The binder in this series covers a mostly helical surface on a TetR/AcrR family transcriptional regulator from Cyanobacteriota. That surface runs from a positively charged patch at one end to a group of hydrophobic side chains, bordered by acidic ones, at the other.

Target sequence: MPKVVDHDQYRKALLEQCFDLFAEHGYASLTTRQIAKALGVSTGTLYYYFPSKEDLFMQLIEELTTQDLLQASAKIEGLSSLRERILALGDFLEANEDYFMKQTLLMMDFYQQAGMGPSRVNEAVQRVSMRSRDEIMTALQIDNPLIATHILCLFDGLISERMVNPEMVSYRGQAELLADLLTAYLEKVPGGRL

Starting design, an 86-residue minibinder: SSNWFLERALKWALHLVNLDIYKAENKIEFDKKFIKDNEDADAGGEERERLDAEIEEDREDIERNRRKLVVLRAERAIIKALLAAL

Folding the sequences together gives this model.
Amino acid sequence: MPKVVDHDQYRKALLEQCFDLFAEHGYASLTTRQIAKALGVSTGTLYYYFPSKEDLFMQLIEELTTQDLLQASAKIEGLSSLRERILALGDFLEANEDYFMKQTLLMMDFYQQAGMGPSRVNEAVQRVSMRSRDEIMTALQIDNPLIATHILCLFDGLISERMVNPEMVSYRGQAELLADLLTAYLEKVPGGRL
Amino acid sequence: SSNWFLERALKWALHLVNLDIYKAENKIEFDKKFIKDNEDADAGGEERERLDAEIEEDREDIERNRRKLVVLRAERAIIKALLAAL
């Protein structure tokens, strides 16, 4: 049995439990002692994997992003057209709405407590944002990072608007509109396919 | 003539205050469970003293969250009244 894999899997399992814990109680309200107790580990064990609460949260954001991208990629695997892939991503958002809303609220809670200035968590957010952009470019077979950023902004906006105006937003309807707009745009721009 | 922007801002404020209430209520239950799990733990000497100090910290946290809830519930009532007036 590989020893390195066991440590990495254990770390990921701890992070998964931390997501629910932070979402239910808030980032600032939980002490390292309370986190260790809730996870059923010693504070020494917690510190071995996560030297600080900030580092724990940073690793959580990176792990959540990795899992989100893997699941999204799986949903579009084998789809041949840009339109089919965009619609599948819209359906993916709808099927996982509660999870993405929880994730968005967790980030809002963190920023409210820690501020928007430079921090190691903010650097991690920037890294995962760039990774998400690059993965969308690969998944949708587009070469223009502006298009990828546009799509990510739209999806974030859909999640946010659904929190307060659910009757005004359809994930499927917005994905269909996005596919139409992108198709029209790419037909106009020389070499804009990708 | 439309109050759309104000309505949207109030809906966001309502959503966020409801979340804060939810988190404070959950933290109180979390602290209560921690206290219950450790109040009667069979421990002696320095360990008993440490557990008692942690229990007191958690009791103080419960009271902080209860005071927070009073304010949050008042804020929620005001936001709801403002939305109803639109």
């Amino acid at each position: 049995m590989p020893k390195v894999v066991d440590h990495d899997q254990y770390r990921k399992a701890l992070l998964e439990q931390c997501f629910d814990l932070f979402a239910e109680h808030g980032y600032a309200s939980l002490t390292t002692r309370q986190i260790a107790k809730a996870l059923g580990v010693s504070t020494g064990t917690l510190y071995y994997y996560f030297p600080s609460k900030e580092d724990l949260f940073m690793q959580l954001i990176e792990e959540l992003t990795t899992q989100d991208l893997l699941q999204a990629s799986a949903k579009i695997e084998g789809l041949s057209s840009l339109r089919e892939r965009i619609l599948a991503l819209g359906d993916f958002l709808e099927a996982n709405e509660d999870y993405f809303m929880k994730q968005t609220l967790l980030m809002m809670d963190f920023y409210q407590q820690a501020g928007m200035g430079p921090s190691r968590v903010n650097e991690a957010v920037q890294r995962v944002s760039m990774r998400s952009r690059d993965e969308i470019m690969t998944a949708l077979q587009i070469d223009n990072p502006l298009i990828a950023t546009h799509i990510l902004c739209l999806f974030d906006g859909l999640i946010s608007e659904r929190m307060v105006n659910p009757e005004m937003v359809s994930y499927r309807g917005q994905a269909e509109l996005l596919a139409d707009l992108l198709t029209a745009y790419l037909e106009k721009v020389p070499g804009g396919r990708l | 003539s439309s109050n759309w922007f104000l309505e949207r801002a109030l809906k966001w404020a309502l959503h966020l205050v409801n979340l804060d209430i939810y988190k404070a209520e959950n933290k109180i239950e979390f602290d209560k469970k921690f206290i219950k799990d450790n109040e009667d733990a069979d421990a002696g000497g320095e360990e008993r003293e440490r557990l008692d100090a942690e229990i007191e910290e958690d009791r103080e946290d419960i009271e902080r969250n209860r005071r927070k809830l009073v304010v949050l519930r008042a804020e929620r009532a005001i936001i709801k009244a403002l939305l109803a007036a639109l």

All structures and binding outcomes here are computed, and none is measured. Each round makes one mutation in the incumbent, the best design so far, and compares the two.

## Round 1: Phe30Leu

Would Phe30Leu be preferred over the starting design?

Prediction: No, the start binds far better. In the binder's first helix, Phe30 rests against the target's His25, Leu30, Gln34 and Ala38. With leucine, the binder cannot be placed reliably, which suggests that the smaller side chain is a poor substitute for a broad aromatic ring.

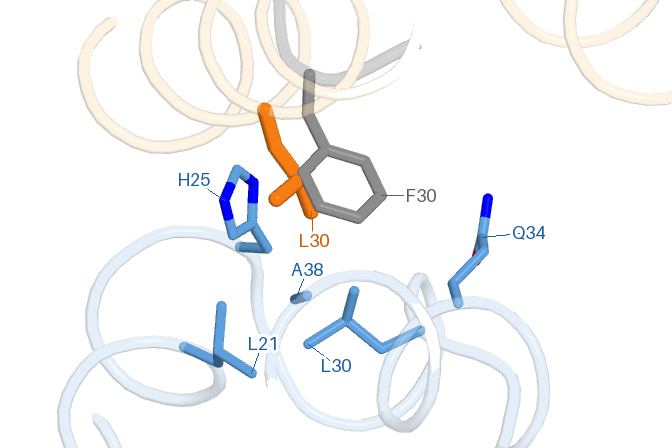
Phe30Leu, with the old side chain in gray, the new one in orange, and target residues Leu21, His25, Leu30, Gln34 and Ala38 in blue. In every panel, a dashed line is a polar contact in that particular model; the text counts only contacts that most of the models share.

## Round 2: Lys11Leu

Is Lys11Leu expected to keep, gain or lose binding?

Prediction: It is likely to lose binding. Lys11, in the binder's first helix, hydrogen-bonds to target Asn165. Leucine's side chain cannot make that bond, a plausible reason for the loss, though the variant's bound arrangement is uncertain.

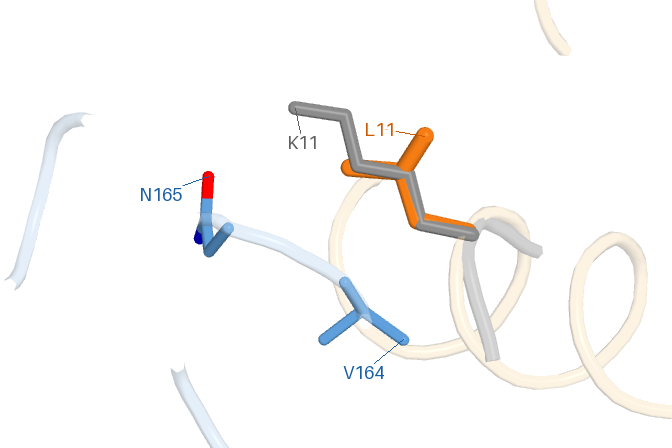
Lys11Leu beside target Val164 and Asn165.

## Round 3: Leu19Tyr

Is Leu19Tyr worse at binding than the incumbent?

Prediction: No, it is far better, and becomes the incumbent. Leu19, midway along the binder's first helix, lies against target Leu105. Tyrosine keeps that contact and adds a hydrogen bond to the backbone of target Ala23. A nonpolar ring tipped with a hydroxyl seems well suited to serving both partners.

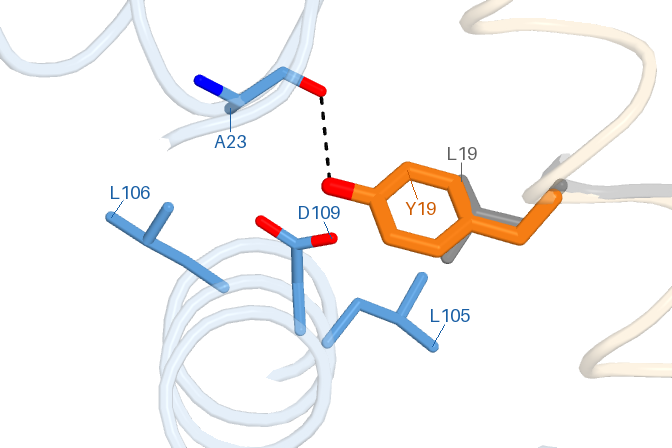
Leu19Tyr with target Ala23, Leu105, Leu106 and Asp109.

## Round 4: Leu16Asn

How would Leu16Asn change the interaction?

Prediction: It would weaken it greatly. Leu16, in the binder's first helix, only grazes target Leu105 and Met108. Asparagine makes no lasting contact, and farther along, binder Lys27 loses its packing against target His25. So light a touch hardly explains the loss; perhaps leucine also stabilizes the helix, a shape asparagine favors much less.

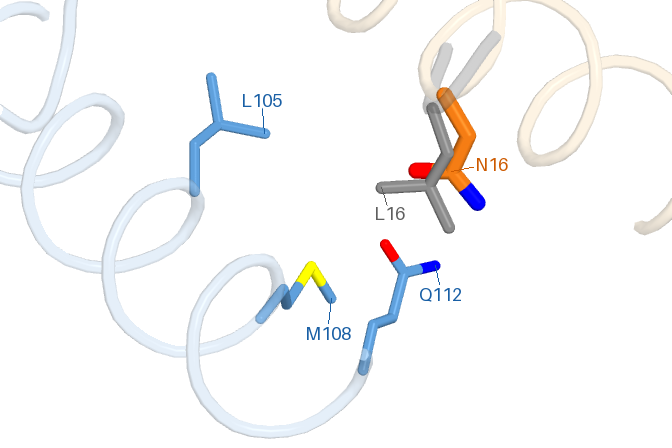
Leu16Asn near target Leu105, Met108 and Gln112.

## Round 5: Lys27Glu

Would Lys27Glu engage the target better than the incumbent?

Prediction: No, the incumbent binds far better. From the binder's first helix, Lys27 lies along target His25, Ser29 and Leu30, hydrogen-bonding to the Ser29 backbone and to Gln34. Glutamate is shorter, oppositely charged and unable to donate such bonds, which may be why no dependable model of the complex emerges.

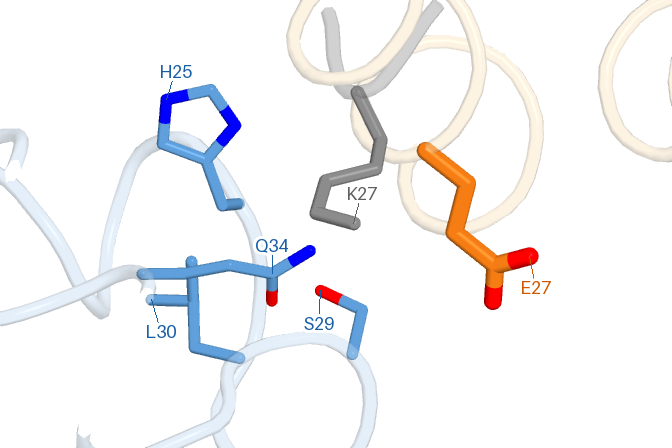
Lys27Glu among target His25, Ser29, Leu30 and Gln34.

## Round 6: Tyr19Ile

Should we expect Tyr19Ile to keep, gain or lose binding?

Prediction: It is likely to lose a great deal. Isoleucine still touches target Leu105 but gives up the hydrogen bond to Ala23. Binder His15 picks up contact with target Val164 as binder Lys11 loses it, and binder Lys27 parts from target His25. As with leucine, hydrophobic contact alone appears unable to match tyrosine.

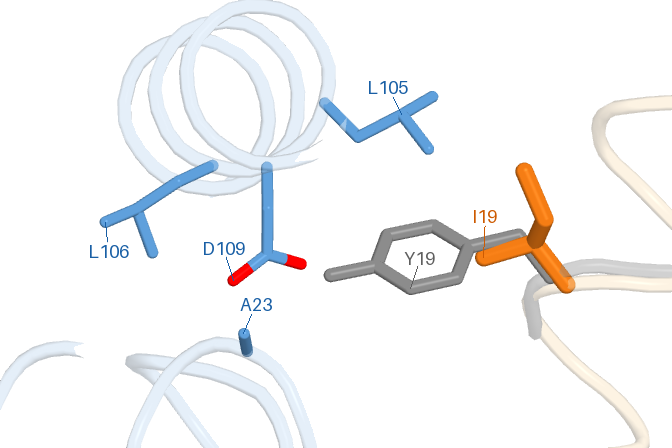
Tyr19Ile with target Ala23, Leu105, Leu106 and Asp109.

## Round 7: Glu54Arg

Does Glu54Arg bind worse than the incumbent?

Prediction: Yes, far worse. Glu54, in the binder's second helix, sits against target Arg33 in a salt bridge. Arginine instead meets target Gln34, probably repelled by the like charge of Arg33. Elsewhere, binder His15 gains a hydrogen bond to the target's Met163 backbone, but binder Lys11, Trp12 and Lys27 lose their respective contacts with target Asn165, Ser160 and His25.

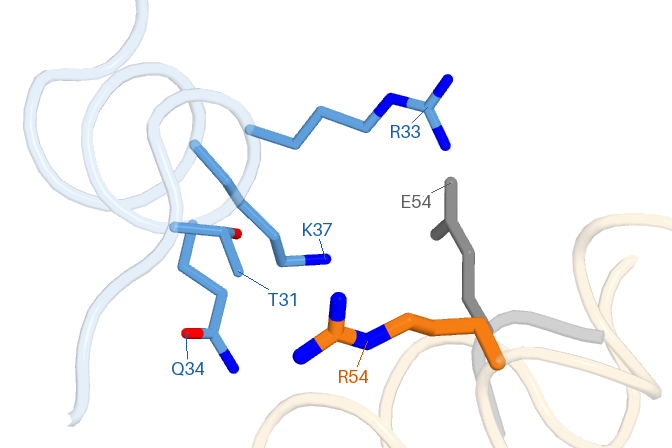
Glu54Arg beside target Thr31, Arg33, Gln34 and Lys37.

## Round 8: Phe30Ile

What would Phe30Ile do to the interaction?

Prediction: It would weaken it sharply. Phenylalanine spans target His25, Leu30, Gln34 and Ala38, whereas the isoleucine variant finds no convincing placement. Together with the leucine result, this suggests that the site needs the ring's size or flatness as well as its hydrophobicity.

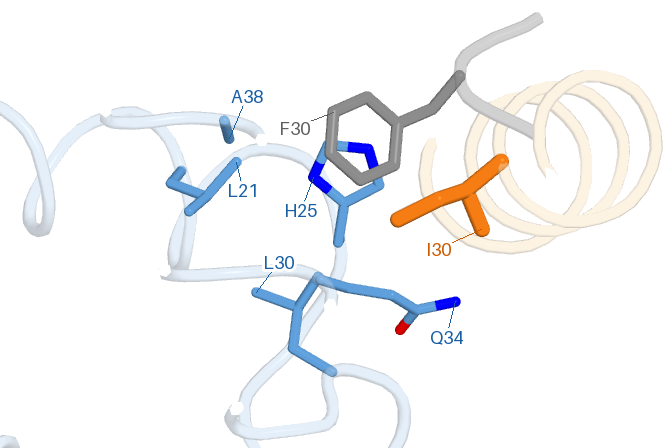
Phe30Ile among target Leu21, His25, Leu30, Gln34 and Ala38.

## Round 9: Asp37Glu

Would Asp37Glu be preferred over the incumbent?

Prediction: Yes, it binds better, and is carried forward with Leu19Tyr. Neither side chain at this position in the binder's first helix holds a contact with the target, and binder Lys11 stops touching target Val164. The contacts do not explain the gain, although glutamate's greater preference for helices could contribute.

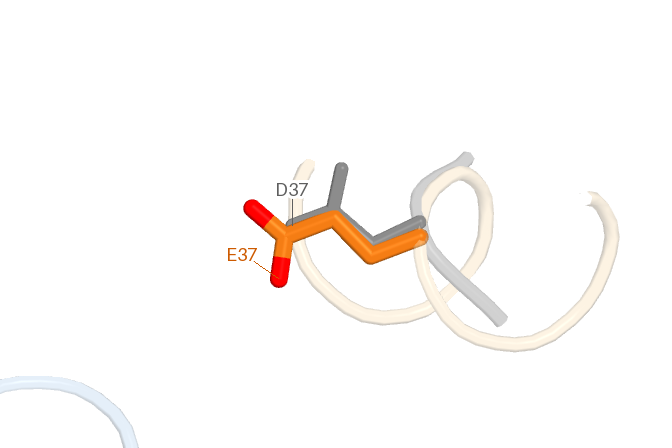
Asp37Glu, with no target residue near enough to draw.

## Round 10: Tyr19Ile

With Glu37 now in the binder, does Tyr19Ile keep, gain or lose binding?

Prediction: It is likely to lose binding. Again, contact with target Leu105 survives while the bond to Ala23 disappears. Binder Lys23 gains contact with target Gly26, and binder Asn26 loses its hydrogen bond to the backbone of target Glu24. The preference for tyrosine holds in both backgrounds.

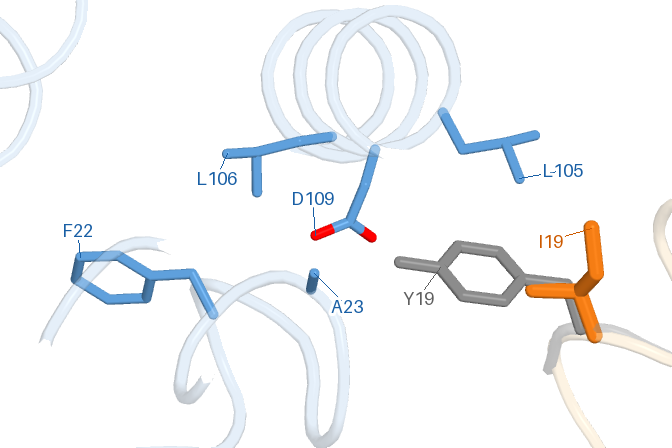
Tyr19Ile with target Phe22, Ala23, Leu105, Leu106 and Asp109.

## Round 11: His15Val

Is His15Val a weaker binder than the incumbent?

Prediction: No, it is stronger, and takes over as incumbent. His15, in the binder's first helix, touches target Met163 and Val164. Valine keeps only Met163, while binder Lys11 settles back against Val164. A compact nonpolar side chain may suit this hydrophobic patch and leave its neighbor more room.

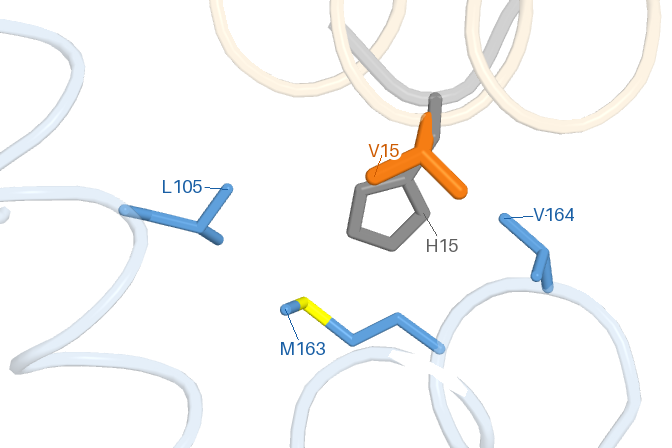
His15Val near target Leu105, Met163 and Val164.

## Round 12: Asp58Glu

How would Asp58Glu affect the interaction?

Prediction: It likely wouldn't change it, so the incumbent stays. Asp58, in the binder's second helix, forms a salt bridge with target Arg33 and a hydrogen bond to Gln34. Glutamate merely brushes Gln34, while binder Asn26 gains packing against target Glu24. Nearby acidic residues on the binder may make the lost bridge dispensable.

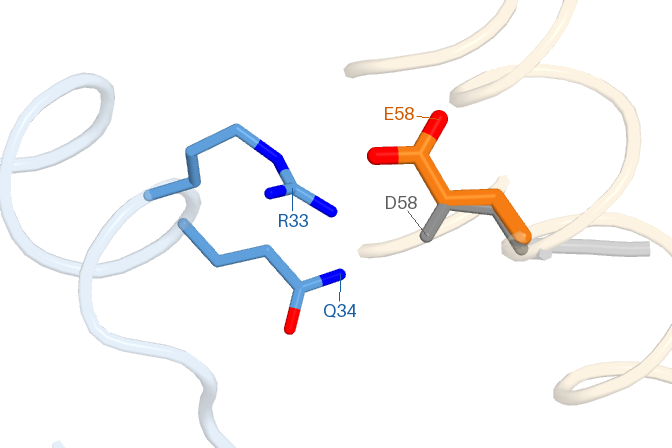
Asp58Glu beside target Arg33 and Gln34.

## Round 13: Asp31Glu

Would Asp31Glu be favored over the incumbent?

Prediction: No, they bind about equally, and aspartate stays. Either acid reaches from the binder's first helix to hydrogen-bond with target Gln34, so the extra length seems tolerated. Binder Lys27 adds a hydrogen bond to target Ser29 without evident benefit.

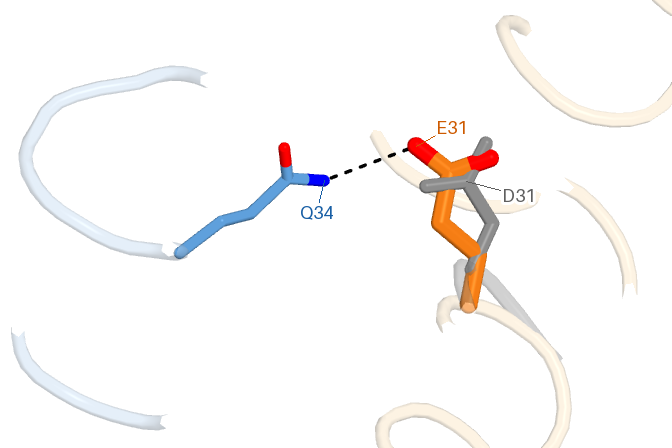
Asp31Glu beside target Gln34.

## Round 14: Asn38Asp

Is Asn38Asp likely to keep, gain or lose binding?

Prediction: It is likely to keep it, leaving the incumbent in place. Asn38, in the binder's first helix, hydrogen-bonds to target Lys37, and aspartate turns that link into a salt bridge. The cost of drawing a charged group away from water may offset the added attraction.

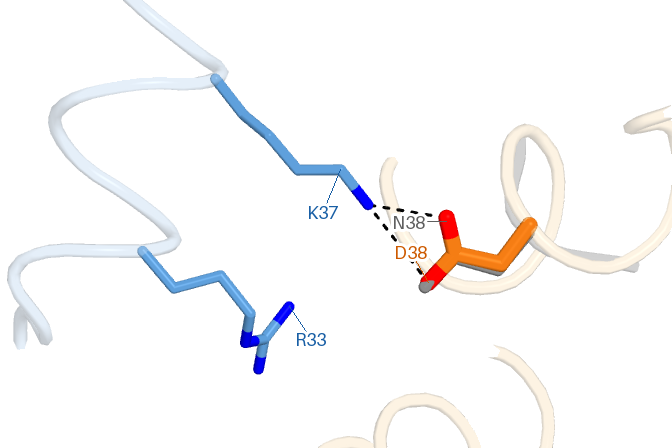
Asn38Asp near target Arg33 and Lys37.

## Round 15: Ser2Asn

Is Ser2Asn worse at binding than the incumbent?

Prediction: No, it is about equivalent, and is not carried forward. In this loop at the start of the binder, neither serine nor asparagine makes sustained contact with the target.

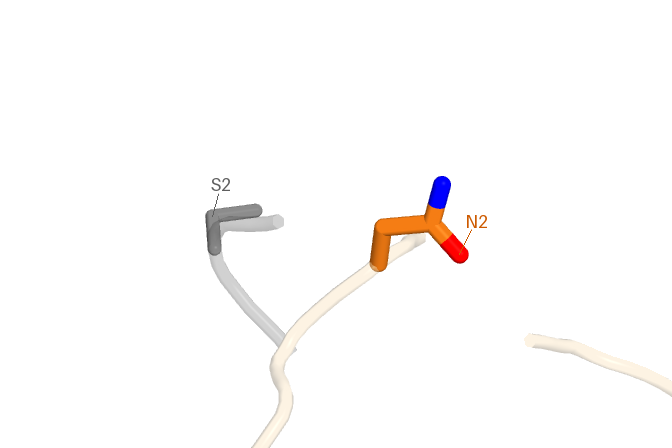
Ser2Asn, with the old binder overlaid on the new pose and no target residue near enough to draw.

## The overall best

The best design combines Leu19Tyr, Asp37Glu and His15Val. It is predicted to bind far better than the start, and its interface is modelled with confidence.

Final sequence: SSNWFLERALKWALVLVNYDIYKAENKIEFDKKFIKENEDADAGGEERERLDAEIEEDREDIERNRRKLVVLRAERAIIKALLAAL

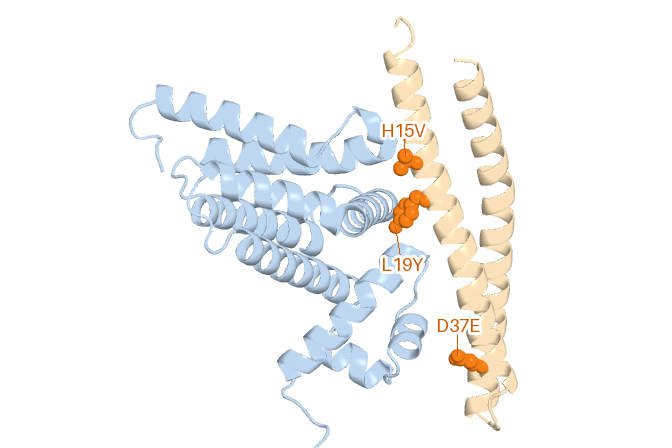
The final complex, with the target in pale blue, the binder in pale orange and the side chains that differ from the start as orange spheres.

## What this target wants

Along the binder's first helix, the predictions favor an aromatic Phe30 against target His25, Leu30 and Ala38, and a long hydrogen-bond donor, Lys27, reaching target Ser29 and Gln34. They also favor binder Tyr19, which both packs against target Leu105 and bonds to the Ala23 backbone. Nearby, the binder does best with a small nonpolar Val15, a hydrophobic Leu16, and Lys11 bonding to target Asn165.

On the binder's second helix, the predictions favor an acidic Glu54 facing target Arg33. Away from the interface, they prefer glutamate to aspartate at binder position 37, while positions 2, 31, 38 and 58 tolerate the conservative swaps tried.

The binder changes they warn against are aliphatic replacements for the rings at 19 and 30, charge reversals at 27 and 54, leucine at 11 and asparagine at 16.